The target is a bacterial helix-turn-helix conjugative transposon-like domain-containing protein.

Target sequence: MGMDRNRFRPTLIPYSIIEAAVRGEPDAVRMVLRCYSGYIAALSKRTIRDKRGFSRIQMDIDLFRRLERKLLIIILQFYLD

Starting minibinder sequence: SEEEERRLEVLIKLDFAEQVILSFVLEHKNMSPSQFRKVRRIVRRAERRVEEGEEGGAEEAEEAVEVVLRGFRRVKRILQ

Computed backbone of the complex, before any changes:
Amino acid sequence: MGMDRNRFRPTLIPYSIIEAAVRGEPDAVRMVLRCYSGYIAALSKRTIRDKRGFSRIQMDIDLFRRLERKLLIIILQFYLD
Amino acid sequence: SEEEERRLEVLIKLDFAEQVILSFVLEHKNMSPSQFRKVRRIVRRAERRVEEGEEGGAEEAEEAVEVVLRGFRRVKRILQ
């Protein structure tokens, strides 16, 4: 439960940046990854219980980095044609 | 778990596919509002099924990516 989870969907990325990223241009790839960082962070959050029984939300940094790598692969294997 | 990570990966892929078509369409203004809403509806349905852990949700999301890409390629071809 909890309040409405803000989906940290990225703002719309200019198509020219997307096109360059799919072609593998490093700066464009970095821009897309940066735009998705909030969304990926939200996806990598876990609810855990501490020793006192309180629920808290903690980001799983290993999952975050794995999801970033998956997005990198998605970008580089994406066909626009 | 591996299944959960696959679900998350598919959500990211679906979002990126949506970015591609919406960014292209908005830059070139080549999609009607009803087509735009249809793309959004397809994406949101697939996302919901994956998030709810429904069996077949990840497969539906992969299919949704293909539907979106087919639409994107059609729109792009019209501009040529």
């Amino acid at each position: 439960m909890g309040m409405d989870r803000n989906r940290f969907r990225p703002t719309l990325i200019p198509y020219s940046i997307i096109e360059a990223a799919v072609r593998g241009e490093p700066d464009a790839v970095r821009m897309v990854l940066r735009c998705y960082s909030g969304y990926i962070a939200a996806l990598s959050k876990r609810t855990i219980r501490d020793k006192r029984g309180f629920s808290r939300i903690q980001m799983d940094i290993d999952l975050f980095r794995r999801l970033e790598r998956k997005l990198l692969i998605i970008i580089l294997q994406f066909y626009l044609d | 778990s591996e299944e959960e990570e696959r679900r998350l990966e598919v959500l990211i892929k679906l979002d990126f596919a949506e970015q591609v078509i919406l960014s292209f369409v908005l830059e070139h203004k080549n999609m009607s509002p009803s087509q735009f809403r249809k793309v959004r509806r397809i994406v949101r349905r697939a996302e919901r099924r994956v998030e709810e852990g429904e069996e077949g949700g990840a497969e539906e999301a992969e299919e949704a990516v293909e539907v979106v890409l087919r639409g994107f390629r059609r729109v792009k071809r019209i501009l040529q």

All structures and binding effects described here were computed, and only experiments could confirm them.

## Trial 1: F24R

F24R was expected to reduce affinity relative to the starting design, which remained the baseline. Phe24, on the binder's first helix, lay against the target's Tyr15, and arginine still reached that residue. A flexible, charged side chain probably made a poorer partner for the tyrosine ring than another aromatic did.

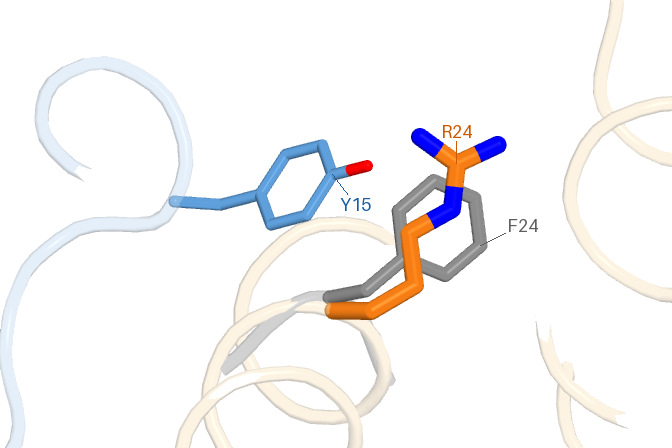
F24R beside the target's Tyr15, with the old side chain in gray, the new one in orange and target residues in blue. Each close-up shows one of several predicted models, with close polar atoms joined by dashes; the text goes by what most predictions agree on, which may be fewer bonds.

## Trial 2: E5L+F24Y

With E5L+F24Y, the modelled interface improved. In the first helix, Leu5 gave up glutamate's salt bridge to the target's Arg66 and its contact with Leu63, but still rested against Arg66, whose long side chain offers some nonpolar surface. Tyr24 kept an aromatic ring against the target's Tyr15, and the binder's Glu27 gained a hydrogen bond to that residue's backbone. Neither replacement could be credited alone, and both entered the baseline.

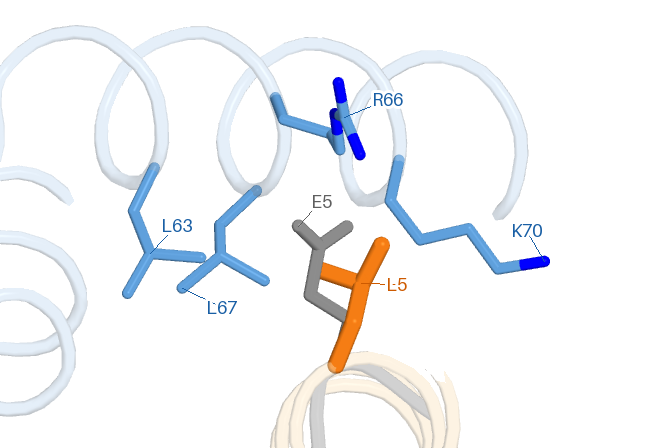
E5L with the target's Leu63, Arg66, Leu67 and Lys70.

## Trial 3: K13L+R73Y

The K13L+R73Y variant ranked lower than the baseline. Leu13 touched the target's Ile74, as lysine had. On the binder's third helix, Tyr73 preserved arginine's hydrogen bond to the backbone of the target's Tyr79 but no longer packed against that residue. The binder's Lys76 also lost its salt bridge to the target's Asp81. Less charge complementarity near this acidic tail may have mattered, although the two replacements could not be separated.

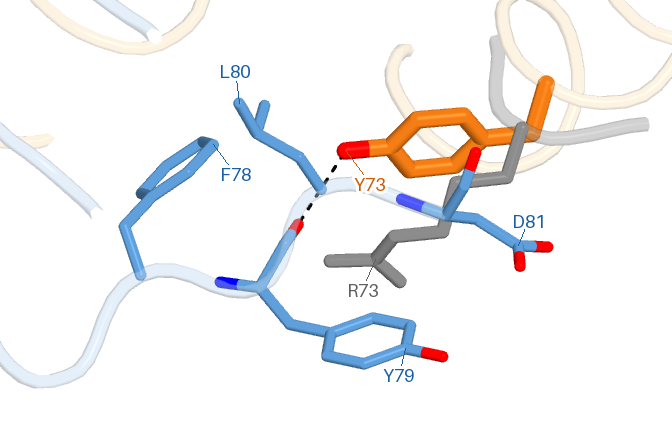
R73Y near the target's Phe78, Tyr79, Leu80 and Asp81.

## Trial 4: E27F

The modelled interface deteriorated with E27F. Glu27, late in the first helix, had both touched the target's Tyr15 and hydrogen-bonded to its backbone. Phenylalanine retained only the packing, which suggested that a polar group able to accept a hydrogen bond was worth more here than an extra ring.

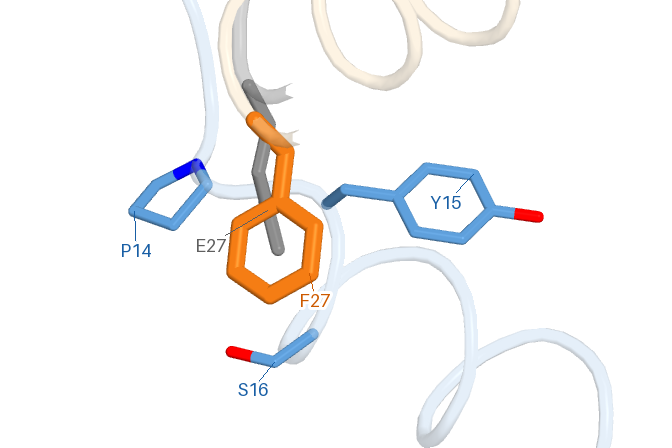
E27F alongside the target's Pro14, Tyr15 and Ser16.

## Trial 5: I12H+F16G

I12H+F16G was expected to reduce affinity sharply, and the variant could not be placed reliably on the target. In the baseline, these first-helix positions covered a hydrophobic surface: Ile12 met the target's Leu43, Leu67 and Leu71, while Phe16 met Val32, Tyr36, Ile74, Ile75 and Phe78. Histidine brought polarity, and glycine removed the ring and favored a helix less. Together they probably dismantled the center of the interface.

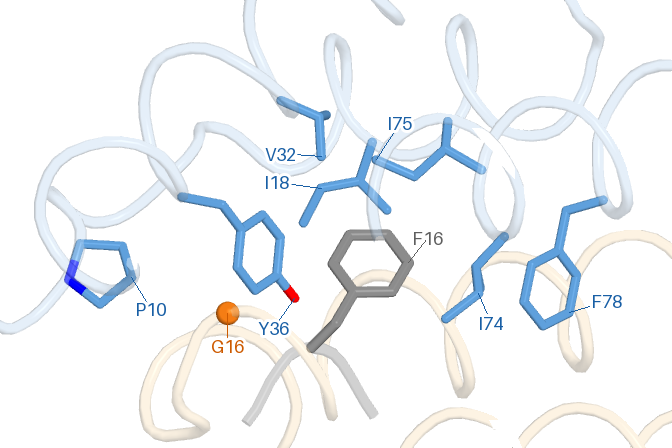
F16G among target residues including Val32, Tyr36, Ile74, Ile75 and Phe78.

## Trial 6: E62V

E62V ranked higher and was carried into the baseline. Neither glutamate nor valine at this third-helix position made a lasting contact with the target. Elsewhere, the binder's Glu9 regained a salt bridge to the target's Lys70, and its Ile12 reached Ile74, while other contacts were lost. An indirect effect on the binder's helices was possible, but the contacts offered no clear explanation.

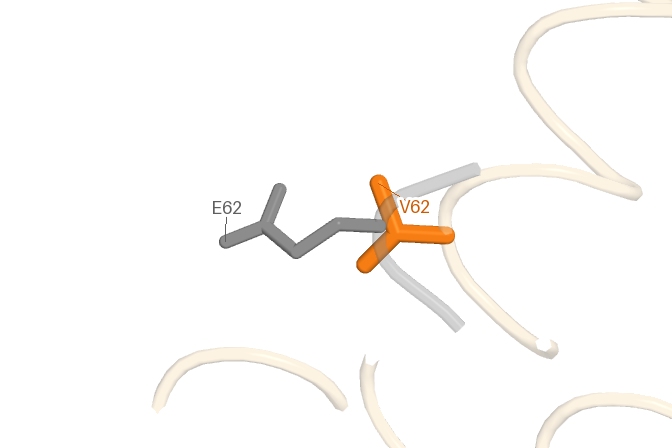
E62V, with no target residue close enough to be drawn.

## Trial 7: E9W+F16Y

The modelled interface deteriorated markedly under E9W+F16Y. Trp9, in the first helix, lay against the target's Lys70 and Ile74 but could not keep glutamate's salt bridge to Lys70. Tyr16 retained most of phenylalanine's neighbors, touching the target's Val32 in place of Val22. The lost charge pair, a hydroxyl in a largely nonpolar pocket, or both could have been responsible.

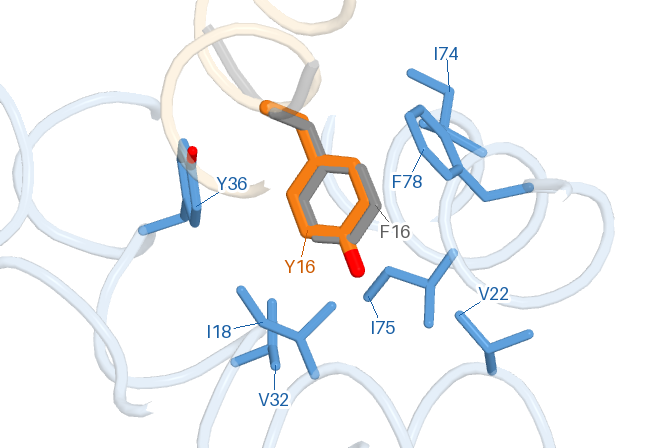
F16Y surrounded by target residues including Val22, Val32, Tyr36 and Phe78.

## Trial 8: E47Y

For E47Y, the prediction was reduced affinity. Glu47, on the binder's second helix, had formed a salt bridge with the target's Arg9. Tyrosine instead leaned on that arginine and hydrogen-bonded to the target's Tyr39. These new contacts apparently did not repay the loss of a negative charge beside a basic stretch of the target, even though the binder's Glu18 now paired with Arg9.

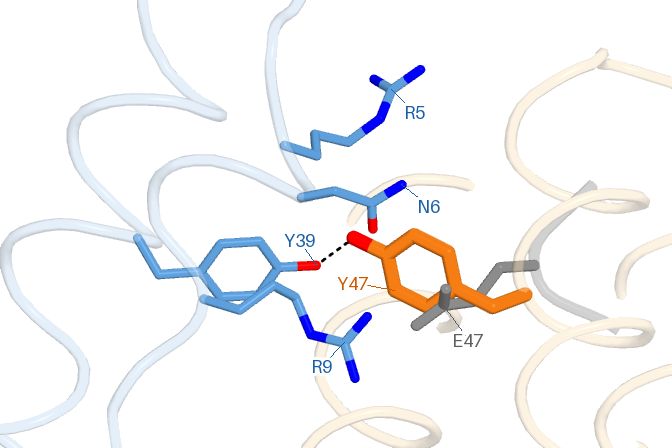
E47Y near the target's Arg5, Asn6, Arg9 and Tyr39.

## Trial 9: E9R+L69G

E9R+L69G ranked far below the baseline. Arginine at binder position 9 still touched the target's Lys70, but put a positive charge where the salt bridge had been. In the third helix, Gly69 lost leucine's contact with the target's Phe78 and may also have loosened the binder's fold. Either replacement was a plausible cause.

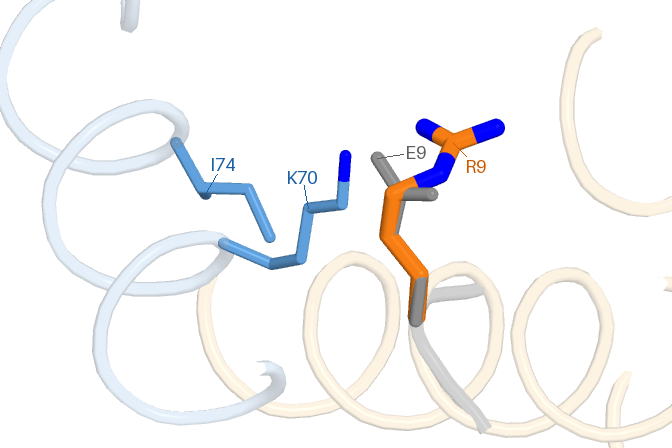
E9R next to the target's Lys70 and Ile74.

## Trial 10: Q19V+H28Y

A large reduction in affinity was predicted for Q19V+H28Y. From the first helix, Gln19 had hydrogen-bonded to the backbone of the target's Thr11 and Ile13 and packed against Leu12 and Ile13. Valine, short and nonpolar, kept only the packing with Ile13. Tyr28 reached the target's Tyr15, where histidine had made no stable contact. Leaving the target's loop without its hydrogen-bonding partner seemed the likelier cost, though it was not tested alone.

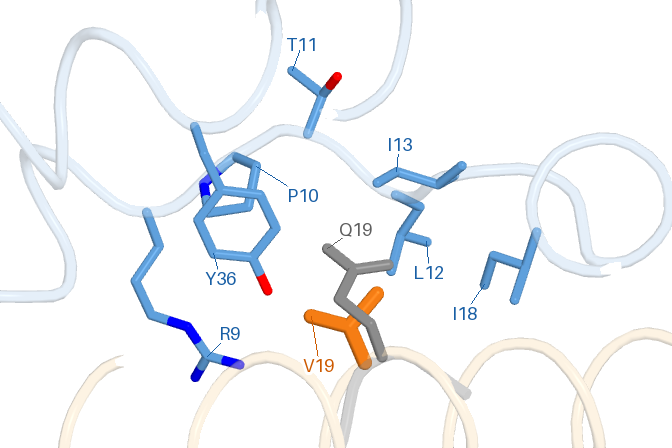
Q19V beside the target loop containing Thr11, Leu12 and Ile13.

## Trial 11: R44I

R44I made the modelled interface deteriorate substantially. Arg44, in the second helix, had rested against the target's Arg9 despite their like charges, and isoleucine lost touch with the target. The binder's Ile12 and Phe16 also lost the target's Ile74, and its Val20 lost Leu80. These changes did not readily explain the size of the effect, but removing an apparent repulsion was evidently no guarantee of a gain.

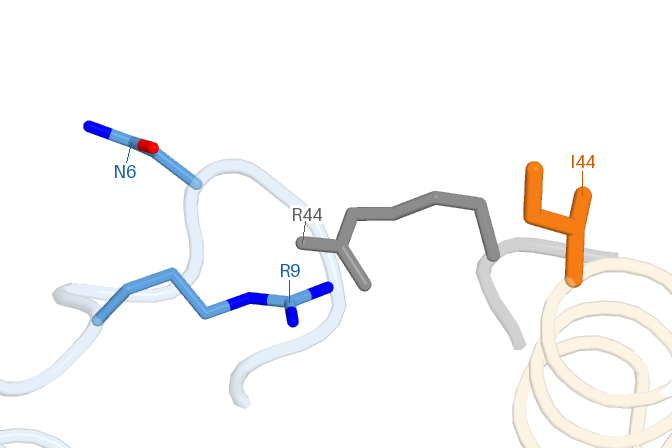
R44I with the target's Asn6 and Arg9.

## Trial 12: I12T+R73I

The pair I12T+R73I ranked below the baseline. The smaller, more polar Thr12 kept the target's Leu71 and Ile74 but no longer reached Ile40, Leu43 or Leu67. Ile73 touched the target's Tyr15 and gave up arginine's contacts with Tyr79, Leu80 and Asp81, including the backbone hydrogen bond. Both the hydrophobic center and the hold on the target's tail thinned, so either could have contributed.

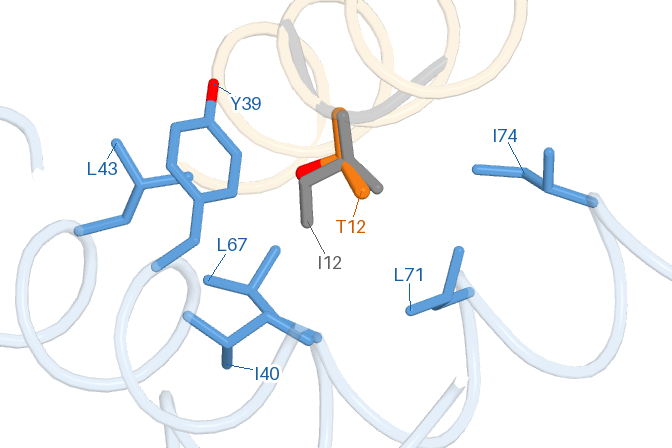
I12T among target residues including Ile40, Leu43, Leu67, Leu71 and Ile74.

## Trial 13: K13L+Q19G

Affinity was expected to fall steeply with K13L+Q19G. Leu13 again kept the contact with the target's Ile74. Gly19 only grazed the target's Leu12 and Ile18, and the hydrogen bonds to the backbone of Thr11 and Ile13 disappeared. The resemblance to trial 10 pointed to glutamine's amide as important, although both trials included another replacement.

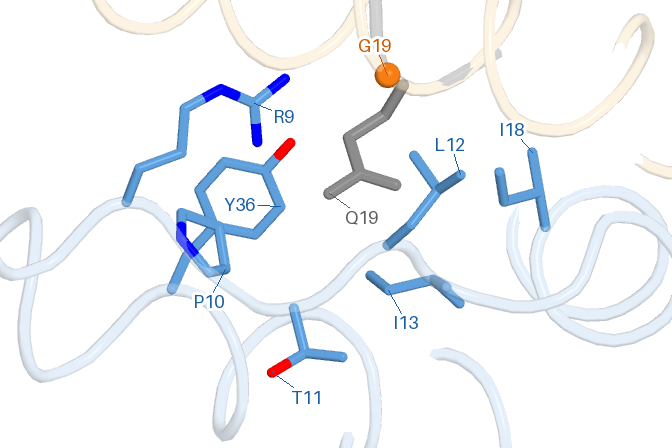
Q19G near the target's Thr11, Leu12, Ile13 and Ile18.

## Trial 14: A17P

A17P ranked much lower, and no dependable binding arrangement emerged. Ala17 had sat against the target's Phe78, midway along the binder's first helix. Proline lacks the backbone hydrogen needed for regular helical bonding, so it probably distorted the helix that carried most of the interface.

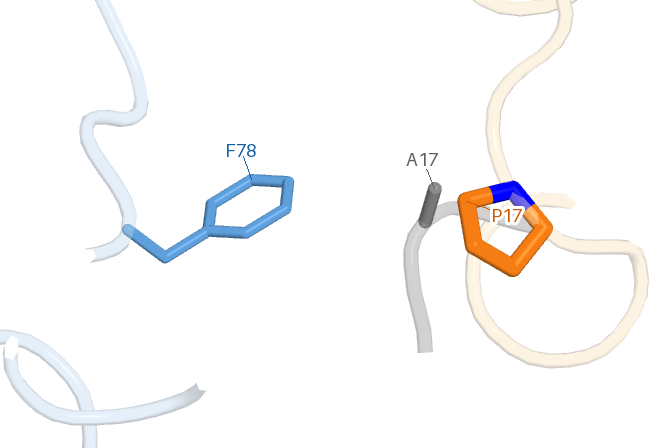
A17P laid onto the baseline's pose, beside the target's Phe78.

## Trial 15: F16L

When F16L was tried, the modelled interface deteriorated. Leucine kept the backbone hydrogen bond with the target's Tyr36 and the packing against Tyr36, Ile75 and Phe78, but fell short of Val22 and Ile74. This single replacement suggested that hydrophobicity alone was insufficient, and that the pocket favored phenylalanine's larger, flat ring.

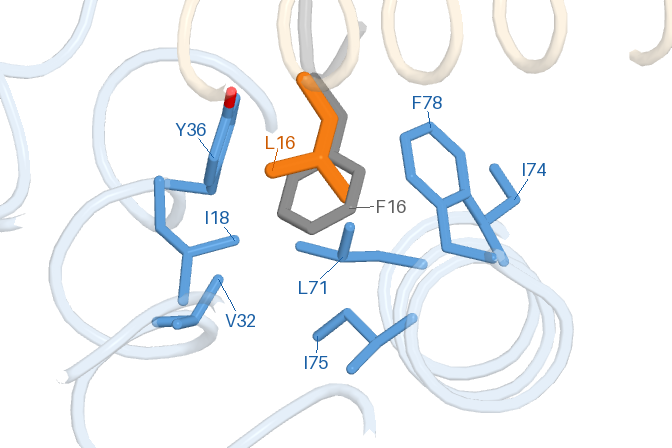
F16L amid target residues including Tyr36, Ile74, Ile75 and Phe78.

## Trial 16: L5R+R73K

L5R+R73K was expected to reduce affinity considerably. The binder's Arg5 touched the target's Leu63 and Arg66, bringing a like charge close to the latter. Lys73 formed a salt bridge with the target's Asp81 but lost arginine's backbone hydrogen bond to Tyr79 and its packing with Tyr79 and Leu80. Repulsion at one end of the interface and a narrower hold at the other may both have contributed.

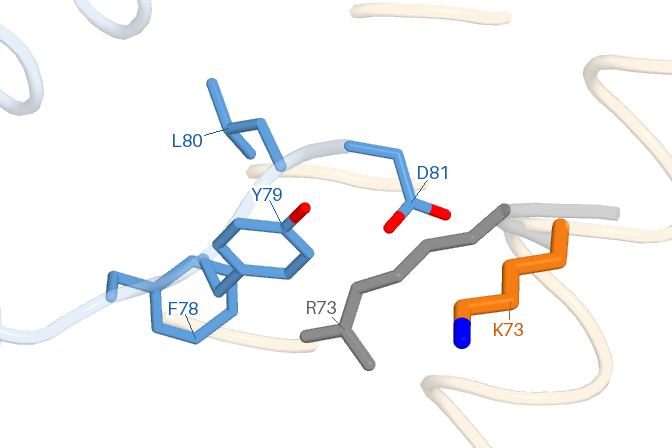
R73K near the target's Tyr79, Leu80 and Asp81.

## The final design

The best design was the baseline from trial 6, carrying E5L+F24Y+E62V. It ranked higher than the starting design, and its interface was predicted with confidence.

Final sequence: SEEELRRLEVLIKLDFAEQVILSYVLEHKNMSPSQFRKVRRIVRRAERRVEEGEEGGAEEAVEAVEVVLRGFRRVKRILQ

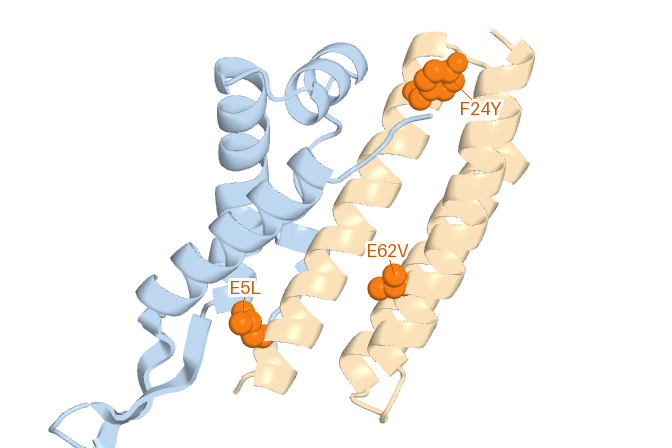
The final complex, with the target in pale blue, the binder in pale orange and side chains that differ from the start as orange spheres.

## What the predictions favored

The predictions favored an unbroken first helix presenting nonpolar side chains to the target's hydrophobic surface. The binder's Leu8 and Ile12 covered the patch around the target's Leu43 and Leu67, while its Phe16 fitted between Tyr36, Ile75 and Phe78. Binder residues Ala17, Val20 and Leu69 also met the target's Phe78, and an aromatic ring at position 24 suited the target's Tyr15.

Around this center, the preferred binder residues were polar: Gln19 and Glu27 for the target's backbone, Glu9 for its Lys70, Asp15 and Glu47 for its Arg9, and Arg73 for its tail. Arg44 was worth keeping despite its charge. The evidence for positions 9, 12, 19 and 73 came only from paired replacements, as did the support for Leu5 and Tyr24, and the benefit of Val62 remained unexplained.

The models argued against proline or glycine at helical contact positions, smaller or more polar residues in the hydrophobic center, and added positive charge facing the target's Arg66 or Lys70. Apart from the paired change at position 5, trading a salt bridge or hydrogen bond for nonpolar contact accompanied a lower ranking.